Client: What is the target, and where does the nanobody sit on it?

Consultant: It is an ArsR/SmtB family transcription factor from Alphaproteobacteria. The site spans helices near both ends of the chain and a loop toward the C-terminus. All structures and binding changes here are computed rather than measured, with each variant judged by a prediction model's score for its interface.

Client: These are the sequences, each numbered sequentially, without an antibody numbering scheme.

Target: METEEAADVLAKLGHPVRLRIVQYLVQAGEKGLSVGEIQGLLDIPASTLSHHISNLIAGDLIRQERESRTLRCFVNYKKVEGLVQLLTDKCCMGVDLSHTEAVTEDS

Starting nanobody: QVQLVESGGGLVQPGGSLRLSCAASRSLDDALFAGWYRQAPGKERESVASHVLGVLTRYADSVKGRFTISRDNAKNTVYLQMNSLKPEDTAVYYCTTLYFDSRRGSWGQGTQVTVSS

Modelled complex:
């Protein structure tokens, strides 16, 4: 996962509703959650939920699959794992680019 | 800017235990990432244990089953319980956090852990 891609993912997760959706889906695991289940957990209007789900799909953070008449959402574990590796890898994370550590390099 | 204050390091015999603490100046519920890295002399810094997205827990293979990351949200504190310590666990241990509105992570100053007979 490259720095620009990671920055886009972080921006999408920087909304309380979208973060909650992703957290619920991570907790649900391979089972995922239906749109109705997510709506019940969040207690928000359907149009608001649809907007945030579309945003997360556009960012490749979640995917939907049709199961008969129901749409189920799943977290993209490859995307989440890539973010985790970037944040925990000692290879340059974009998270440290705007602040210089030159004064404390040898601490 | 988030301040991180680490404590709990020290000298311990092989097989012993230590508990590291990291007090954060900001709520950990808002953290994308909160975790522990370590750096042994002459080696590159490596991830040890982390909480990601507030719900995922990850451990390095070398510490699974021996180390446990936890947190106390009331105290904004992240803990690393280190059991069955080995000489290869000797390192400076760093706490780090990343928040949604930050473009960079914050790092503690580090605490030394030395495992020696």
């Amino acid at each position: 996962m490259e720095t620009e891609e990671a920055a886009d993912v972080l921006a999408k997760l920087g909304h309380p509703v979208r973060l909650r959706i992703v957290q619920y889906l991570v907790q649900a695991g391979e089972k995922g959650l239906s749109v109705g289940e997510i709506q019940g957990l969040l207690d928000i209007p359907a149009s608001t939920l649809s907007h945030h789900i579309s945003n997360l799909i556009a960012g490749d953070l979640i995917r939907q699959e049709r199961e008969s008449r129901t749409l189920r959402c799943f977290v993209n574990y490859k995307k989440v794992e890539g973010l985790v590796q970037l944040l925990t890898d000692k290879c340059c994370m974009g998270v440290d680019l705007s602040h210089t550590e030159a004064v404390t390099e040898d601490s | 800017q988030v301040q991180l204050v680490e404590s709990g390091g020290g000298l311990v015999q092989p097989g012993g235990s230590l508990r590291l603490s990291c007090a954060a100046s900001r709520s950990l519920d808002d953290a994308l990432f909160a975790g522990w890295y370590r750096q042994a002399p002459g080696k590159e810094r490596e991830s040890v244990a982390s909480h990601v997205l507030g719900v995922l827990t990850r451990y390095a293979d070398s510490v699974k089953g021996r180390f446990t990351i936890s947190r106390d949200n009331a105290k904004n504190t992240v803990y690393l319980q280190m059991n069955s310590l080995k000489p290869e666990d000797t390192a400076v241990y760093y706490c780090t956090t990343l928040y949604f509105d930050s473009r960079r992570g914050s790092w503690g100053q580090g605490t030394q852990v030395t495992v020696s007979s």

The starting nanobody is the parent sequence until a design outranks it. What does L98P do in CDR3?

Consultant: It is predicted to be harmful. The binder's Leu98 rests against target Leu87, whereas the proline design has no reliable placement. Proline probably loses hydrophobic reach and constrains the backbone.

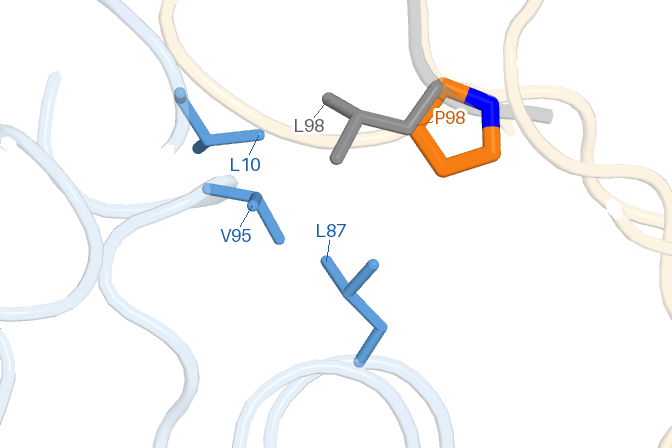
L98P is overlaid on the parent's pose near Leu10, Leu87 and Val95, with the old side chain gray, the new one orange and target residues blue. The close-ups each come from a single predicted structure, whose polar contacts are dashed; the text goes by what most predictions agree on, which may be fewer bonds.

Client: And G54P, in CDR2?

Consultant: That design ranks lower. Gly54 only grazes target Gln23, and with proline the binding position becomes uncertain. So light a contact explains little; the loop may need glycine's flexibility.

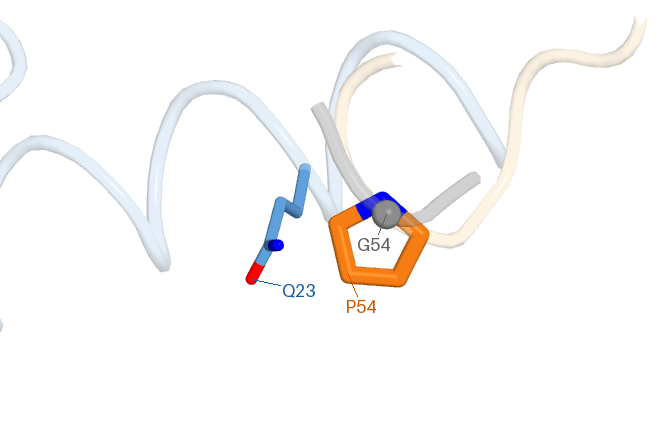
G54P is overlaid on the parent's pose beside target Gln23.

Client: What about R104N, in CDR3?

Consultant: The modelled interaction gets weaker. Arg104 lies against target Asp96, but the asparagine design finds no dependable pose. A long, positive side chain plausibly suits that acidic neighbor better than a short, neutral one.

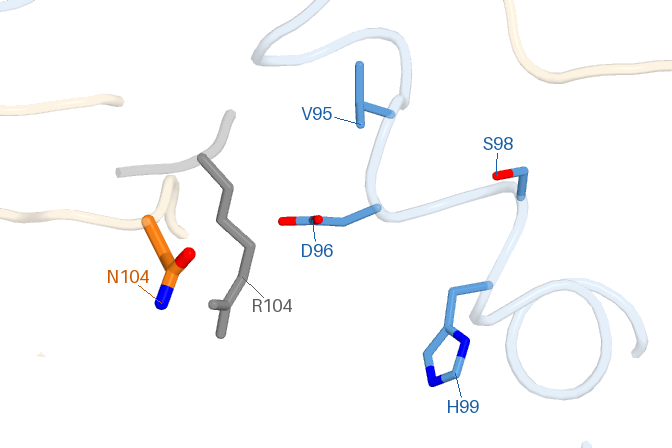
R104N is shown with target Val95, Asp96, Ser98 and His99.

Client: How does V55G fare in CDR2?

Consultant: It is inferior by the score. Val55 nestles against target Gln23, Val26 and Gln27. Glycine has no side chain to cover that helical patch, which may be why its pose is unsettled.

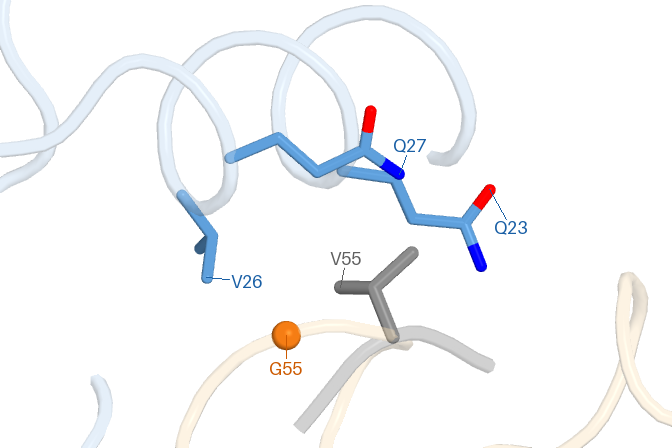
V55G is shown with target Gln23, Val26 and Gln27.

Client: And L32R, in CDR1?

Consultant: This substitution ranks lower. Leu32 just brushes target Leu10, and the arginine design cannot be placed with confidence. A charge is probably unwelcome in such nonpolar surroundings.

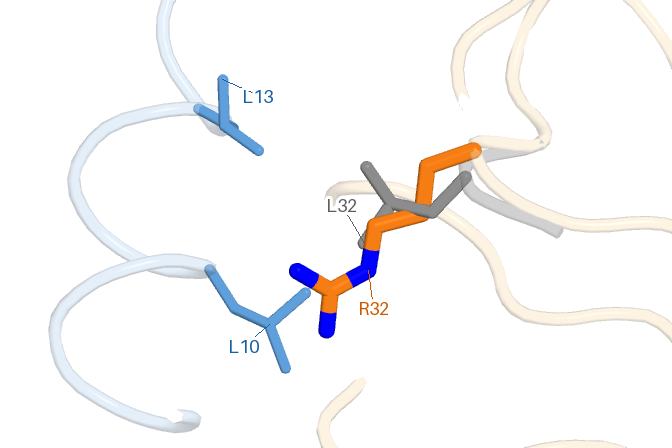
L32R is overlaid on the parent's pose near target Leu10 and Leu13.

Client: What does G54F do?

Consultant: It is predicted to be harmful. Glycine's faint contact with target Gln23 gives way to an uncertain pose. Since proline does likewise, this position may lack room or need a backbone shape that glycine adopts most easily.

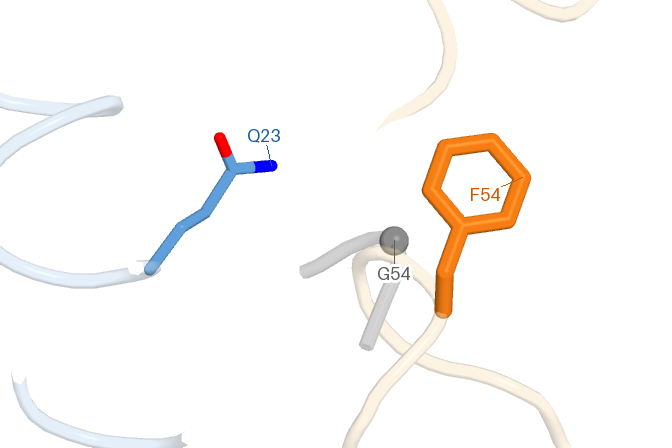
G54F is overlaid on the parent's pose beside target Gln23.

Client: What happens with L53M, also in CDR2?

Consultant: The modelled interaction weakens. Leu53 has a backbone hydrogen bond with target Gln23, while the methionine design lacks a trustworthy pose. Methionine offers the same backbone, so side-chain shape is the likelier cause.

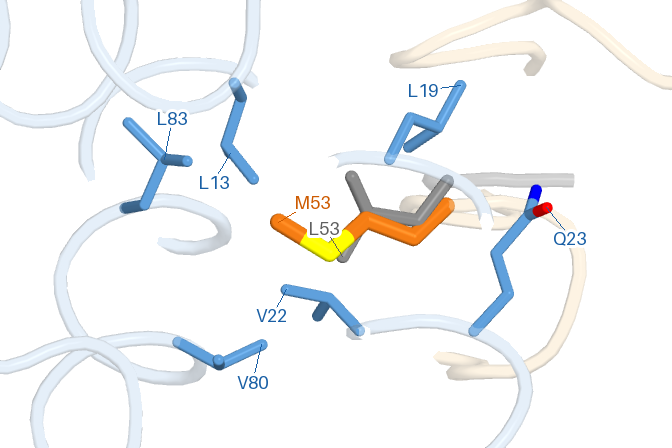
L53M is shown with target residues including Leu19, Val22, Gln23 and Leu83.

Client: How about F33L, in CDR1?

Consultant: It ranks higher and becomes the parent sequence. Phe33 contacts target Thr88, whereas Leu33 meets both Leu87 and Thr88. The pose shifts, and the binder's Leu32 also reaches Leu87. The smaller side chain may let CDR1 settle closer to this helix.

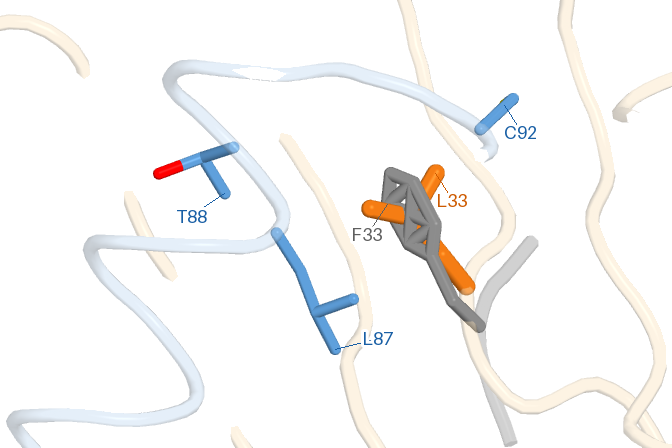
F33L is shown with target Leu87, Thr88 and Cys92.

Client: With Leu33 in place, what does F100Y do in CDR3?

Consultant: The modelled interaction gets much stronger, making this the new parent sequence. Phe100 lies against target Leu13, Gly14 and Leu19; Tyr100 covers Gly14, His15, Pro16 and Leu19. Its hydroxyl may favor this more polar location.

The pose shifts again. The binder's Asp29 gains backbone hydrogen bonds with target Arg20 and Gln23, and its Asp30 forms a salt bridge with Arg20. These gains apparently outweigh the loss of Leu32's contacts with target Leu10 and Leu87, and of Arg58's hydrogen bond to target Gln85.

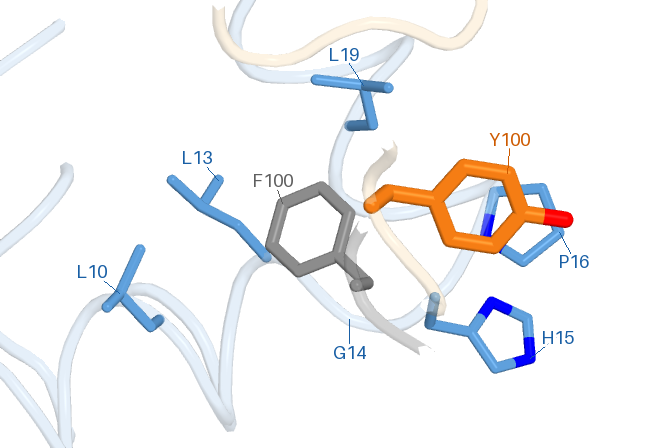
F100Y is shown with target Leu13, Gly14, His15, Pro16 and Leu19.

Client: What about L32A?

Consultant: It ranks far lower. Leu32 now leans on target Leu19, while alanine only skims Leu10 and Leu87. The binder's Leu33 and Tyr100 pick up contacts, but Asp29's hydrogen bonds and Asp30's salt bridge disappear. Leucine's nonpolar bulk seems to position CDR1 for those bonds.

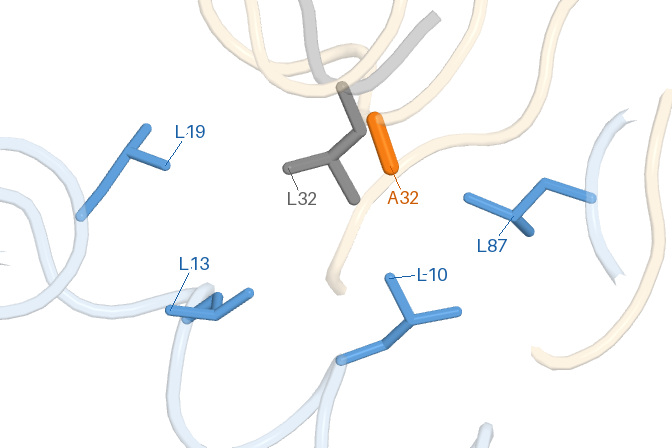
L32A is shown with target Leu10, Leu13, Leu19 and Leu87.

Client: And G105T, in CDR3?

Consultant: It is predicted to be helpful and is carried into the parent sequence. Gly105 has no consistent contact with the target. Thr105 sits against target Gly94 and forms a backbone-to-backbone hydrogen bond with Val95. Threonine favors extended backbones, which may help CDR3 lie along the target's loop.

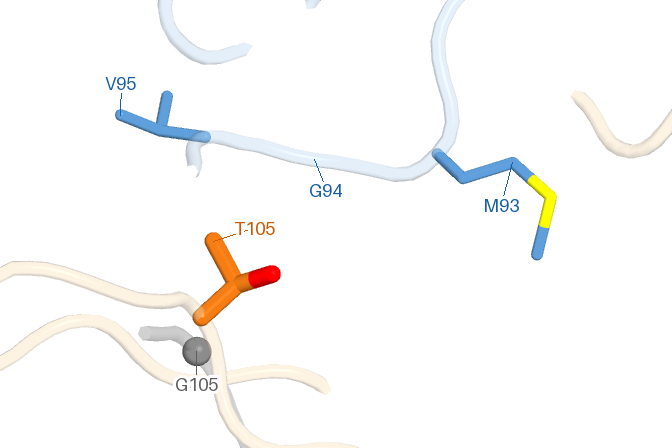
G105T is shown with target Met93, Gly94 and Val95.

Client: How does Y100L compare?

Consultant: It is far inferior by the score. Leucine reaches target Leu13 and Gly14 but gives up tyrosine's contacts with His15, Pro16 and Leu19. The binder also loses Asp29's hydrogen bonds and Leu32's contact with target Leu13. Tyrosine's hydroxyl-bearing ring appears to support an arrangement that neither leucine nor phenylalanine provides.

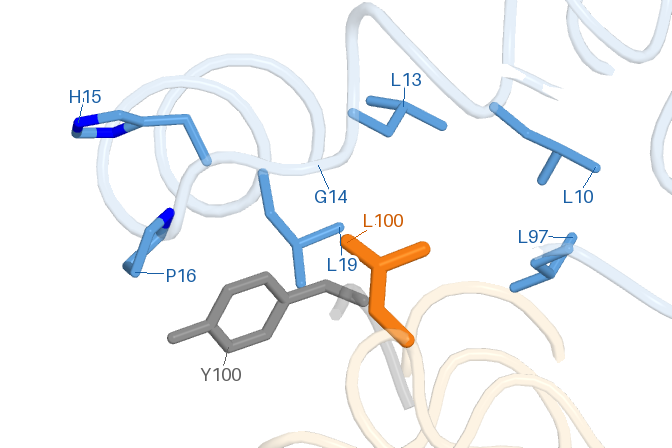
Y100L is shown with target Leu13, Gly14, His15, Pro16 and Leu19.

Client: What does D29N do in CDR1?

Consultant: It is predicted to be harmless, with no real gain, so the parent sequence keeps Asp29. Both residues bond to target Arg20 and Gln23 through the backbone, which probably makes the charge dispensable.

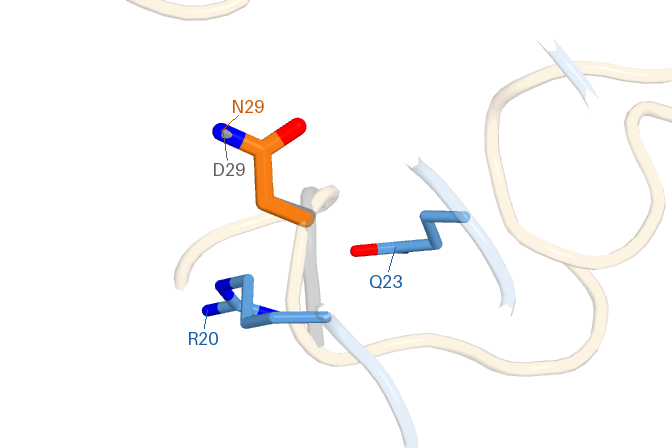
D29N is shown with target Arg20 and Gln23.

Client: And V55H?

Consultant: The modelled interaction gets much weaker. Histidine keeps valine's contacts with target Gln23 and Gln27 but loses Val26. The binder's Leu53 trades target Leu83 for Val80 and loses its hydrogen bond to Gln23, while framework Ser47 leaves target Thr88. Taken with the glycine design, this suggests a spot sized for a compact hydrophobic side chain.

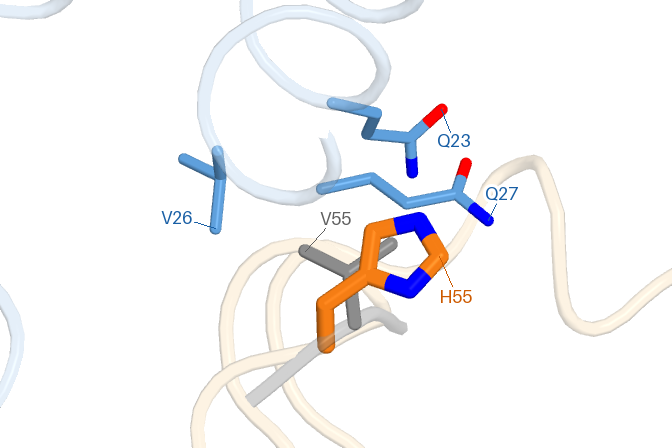
V55H is shown with target Gln23, Val26 and Gln27.

Client: How does R103K fare in CDR3?

Consultant: It ranks about level with the parent sequence, which stays unchanged. Lysine, like arginine, contacts target Leu97 and Ser98 and pairs its backbone with that of Leu97. Either long, basic side chain seems adequate.

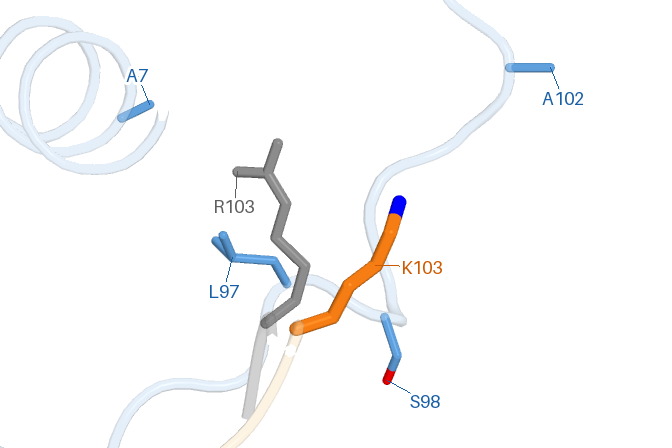
R103K is shown with target Ala7, Leu97, Ser98 and Ala102.

Client: What does L53M do on the present parent sequence?

Consultant: Here it is predicted to be very harmful. Methionine keeps the backbone hydrogen bond with target Gln23 but contacts Leu19, Val22 and Val80 instead of Leu83. The binder's Asp29 loses its bond to Gln23, and its Arg103 slips off target Ser98. The longer side chain may reach new neighbors at the expense of the overall fit.

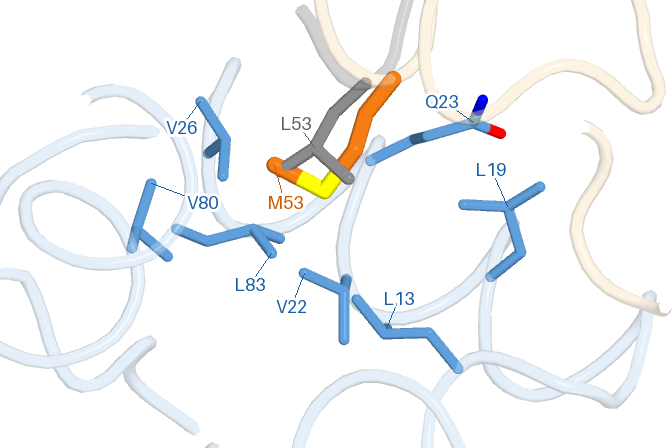
L53M is shown with target Leu19, Val22, Gln23, Val80 and Leu83.

Client: And L53V?

Consultant: It ranks much lower. Leucine's contact with target Leu83 and bond to Gln23 are replaced by an unreliable pose. Valine may be too short and methionine the wrong shape, so hydrophobicity alone seems insufficient.

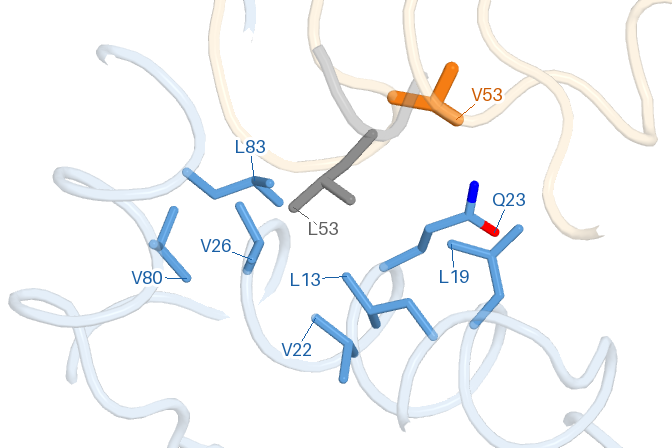
L53V is overlaid on the parent's pose near target Leu19, Val22, Gln23 and Leu83.

Client: What about R58K, in CDR2?

Consultant: The modelled interaction is essentially unchanged, and Arg58 stays. Lysine keeps the contact with target Val84 and adds Thr88, but loses the salt bridge with Glu81. The binder's Arg104 also leaves target Asp96. Those lost contacts appear to be expendable or offset here.

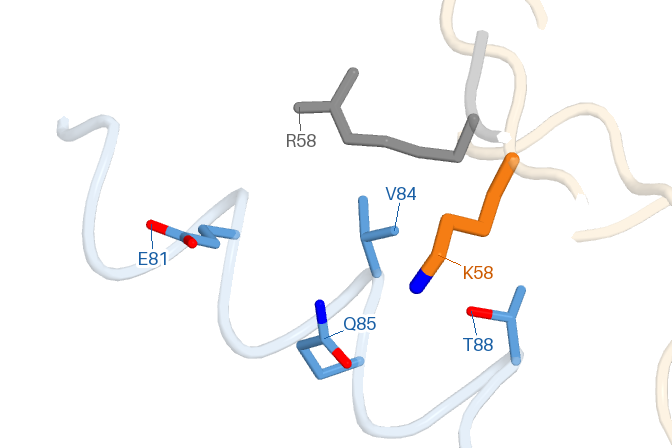
R58K is shown with target Glu81, Val84, Gln85 and Thr88.

Client: Which design is best overall?

Consultant: F33L/F100Y/G105T ranks far above the starting nanobody, and its interface is predicted with confidence.

Final sequence: QVQLVESGGGLVQPGGSLRLSCAASRSLDDALLAGWYRQAPGKERESVASHVLGVLTRYADSVKGRFTISRDNAKNTVYLQMNSLKPEDTAVYYCTTLYYDSRRTSWGQGTQVTVSS

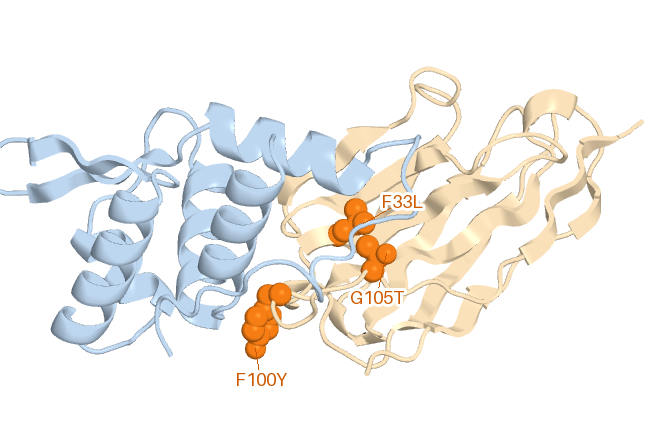
The final complex shows the target in pale blue, the binder in pale orange and the substituted side chains as orange spheres.

Client: So what does this target want from a binder?

Consultant: The predictions favor well-fitted hydrophobic side chains against its helices: the binder's Leu32 on target Leu13 and Leu19, Leu33 on Leu87, Leu53 on Leu83, and Val55 on Val26. They also favor tyrosine at binder position 100, covering target Gly14 to Pro16 and Leu19, in a pose that brings the binder's Asp29 and Asp30 to target Arg20.

Along the target's loop, they favor backbone pairing, with the binder's Thr105 meeting Val95 and its Arg103 meeting Leu97. Binder positions 58 and 103 accept arginine or lysine, and 29 accepts aspartate or asparagine.

In the binder, they argue against proline at 98, proline or phenylalanine for Gly54, asparagine for Arg104, and leucine for Tyr100. They also disfavor shrinking or charging Leu32, swapping Val55 for glycine or histidine, and even conservative substitutions at Leu53.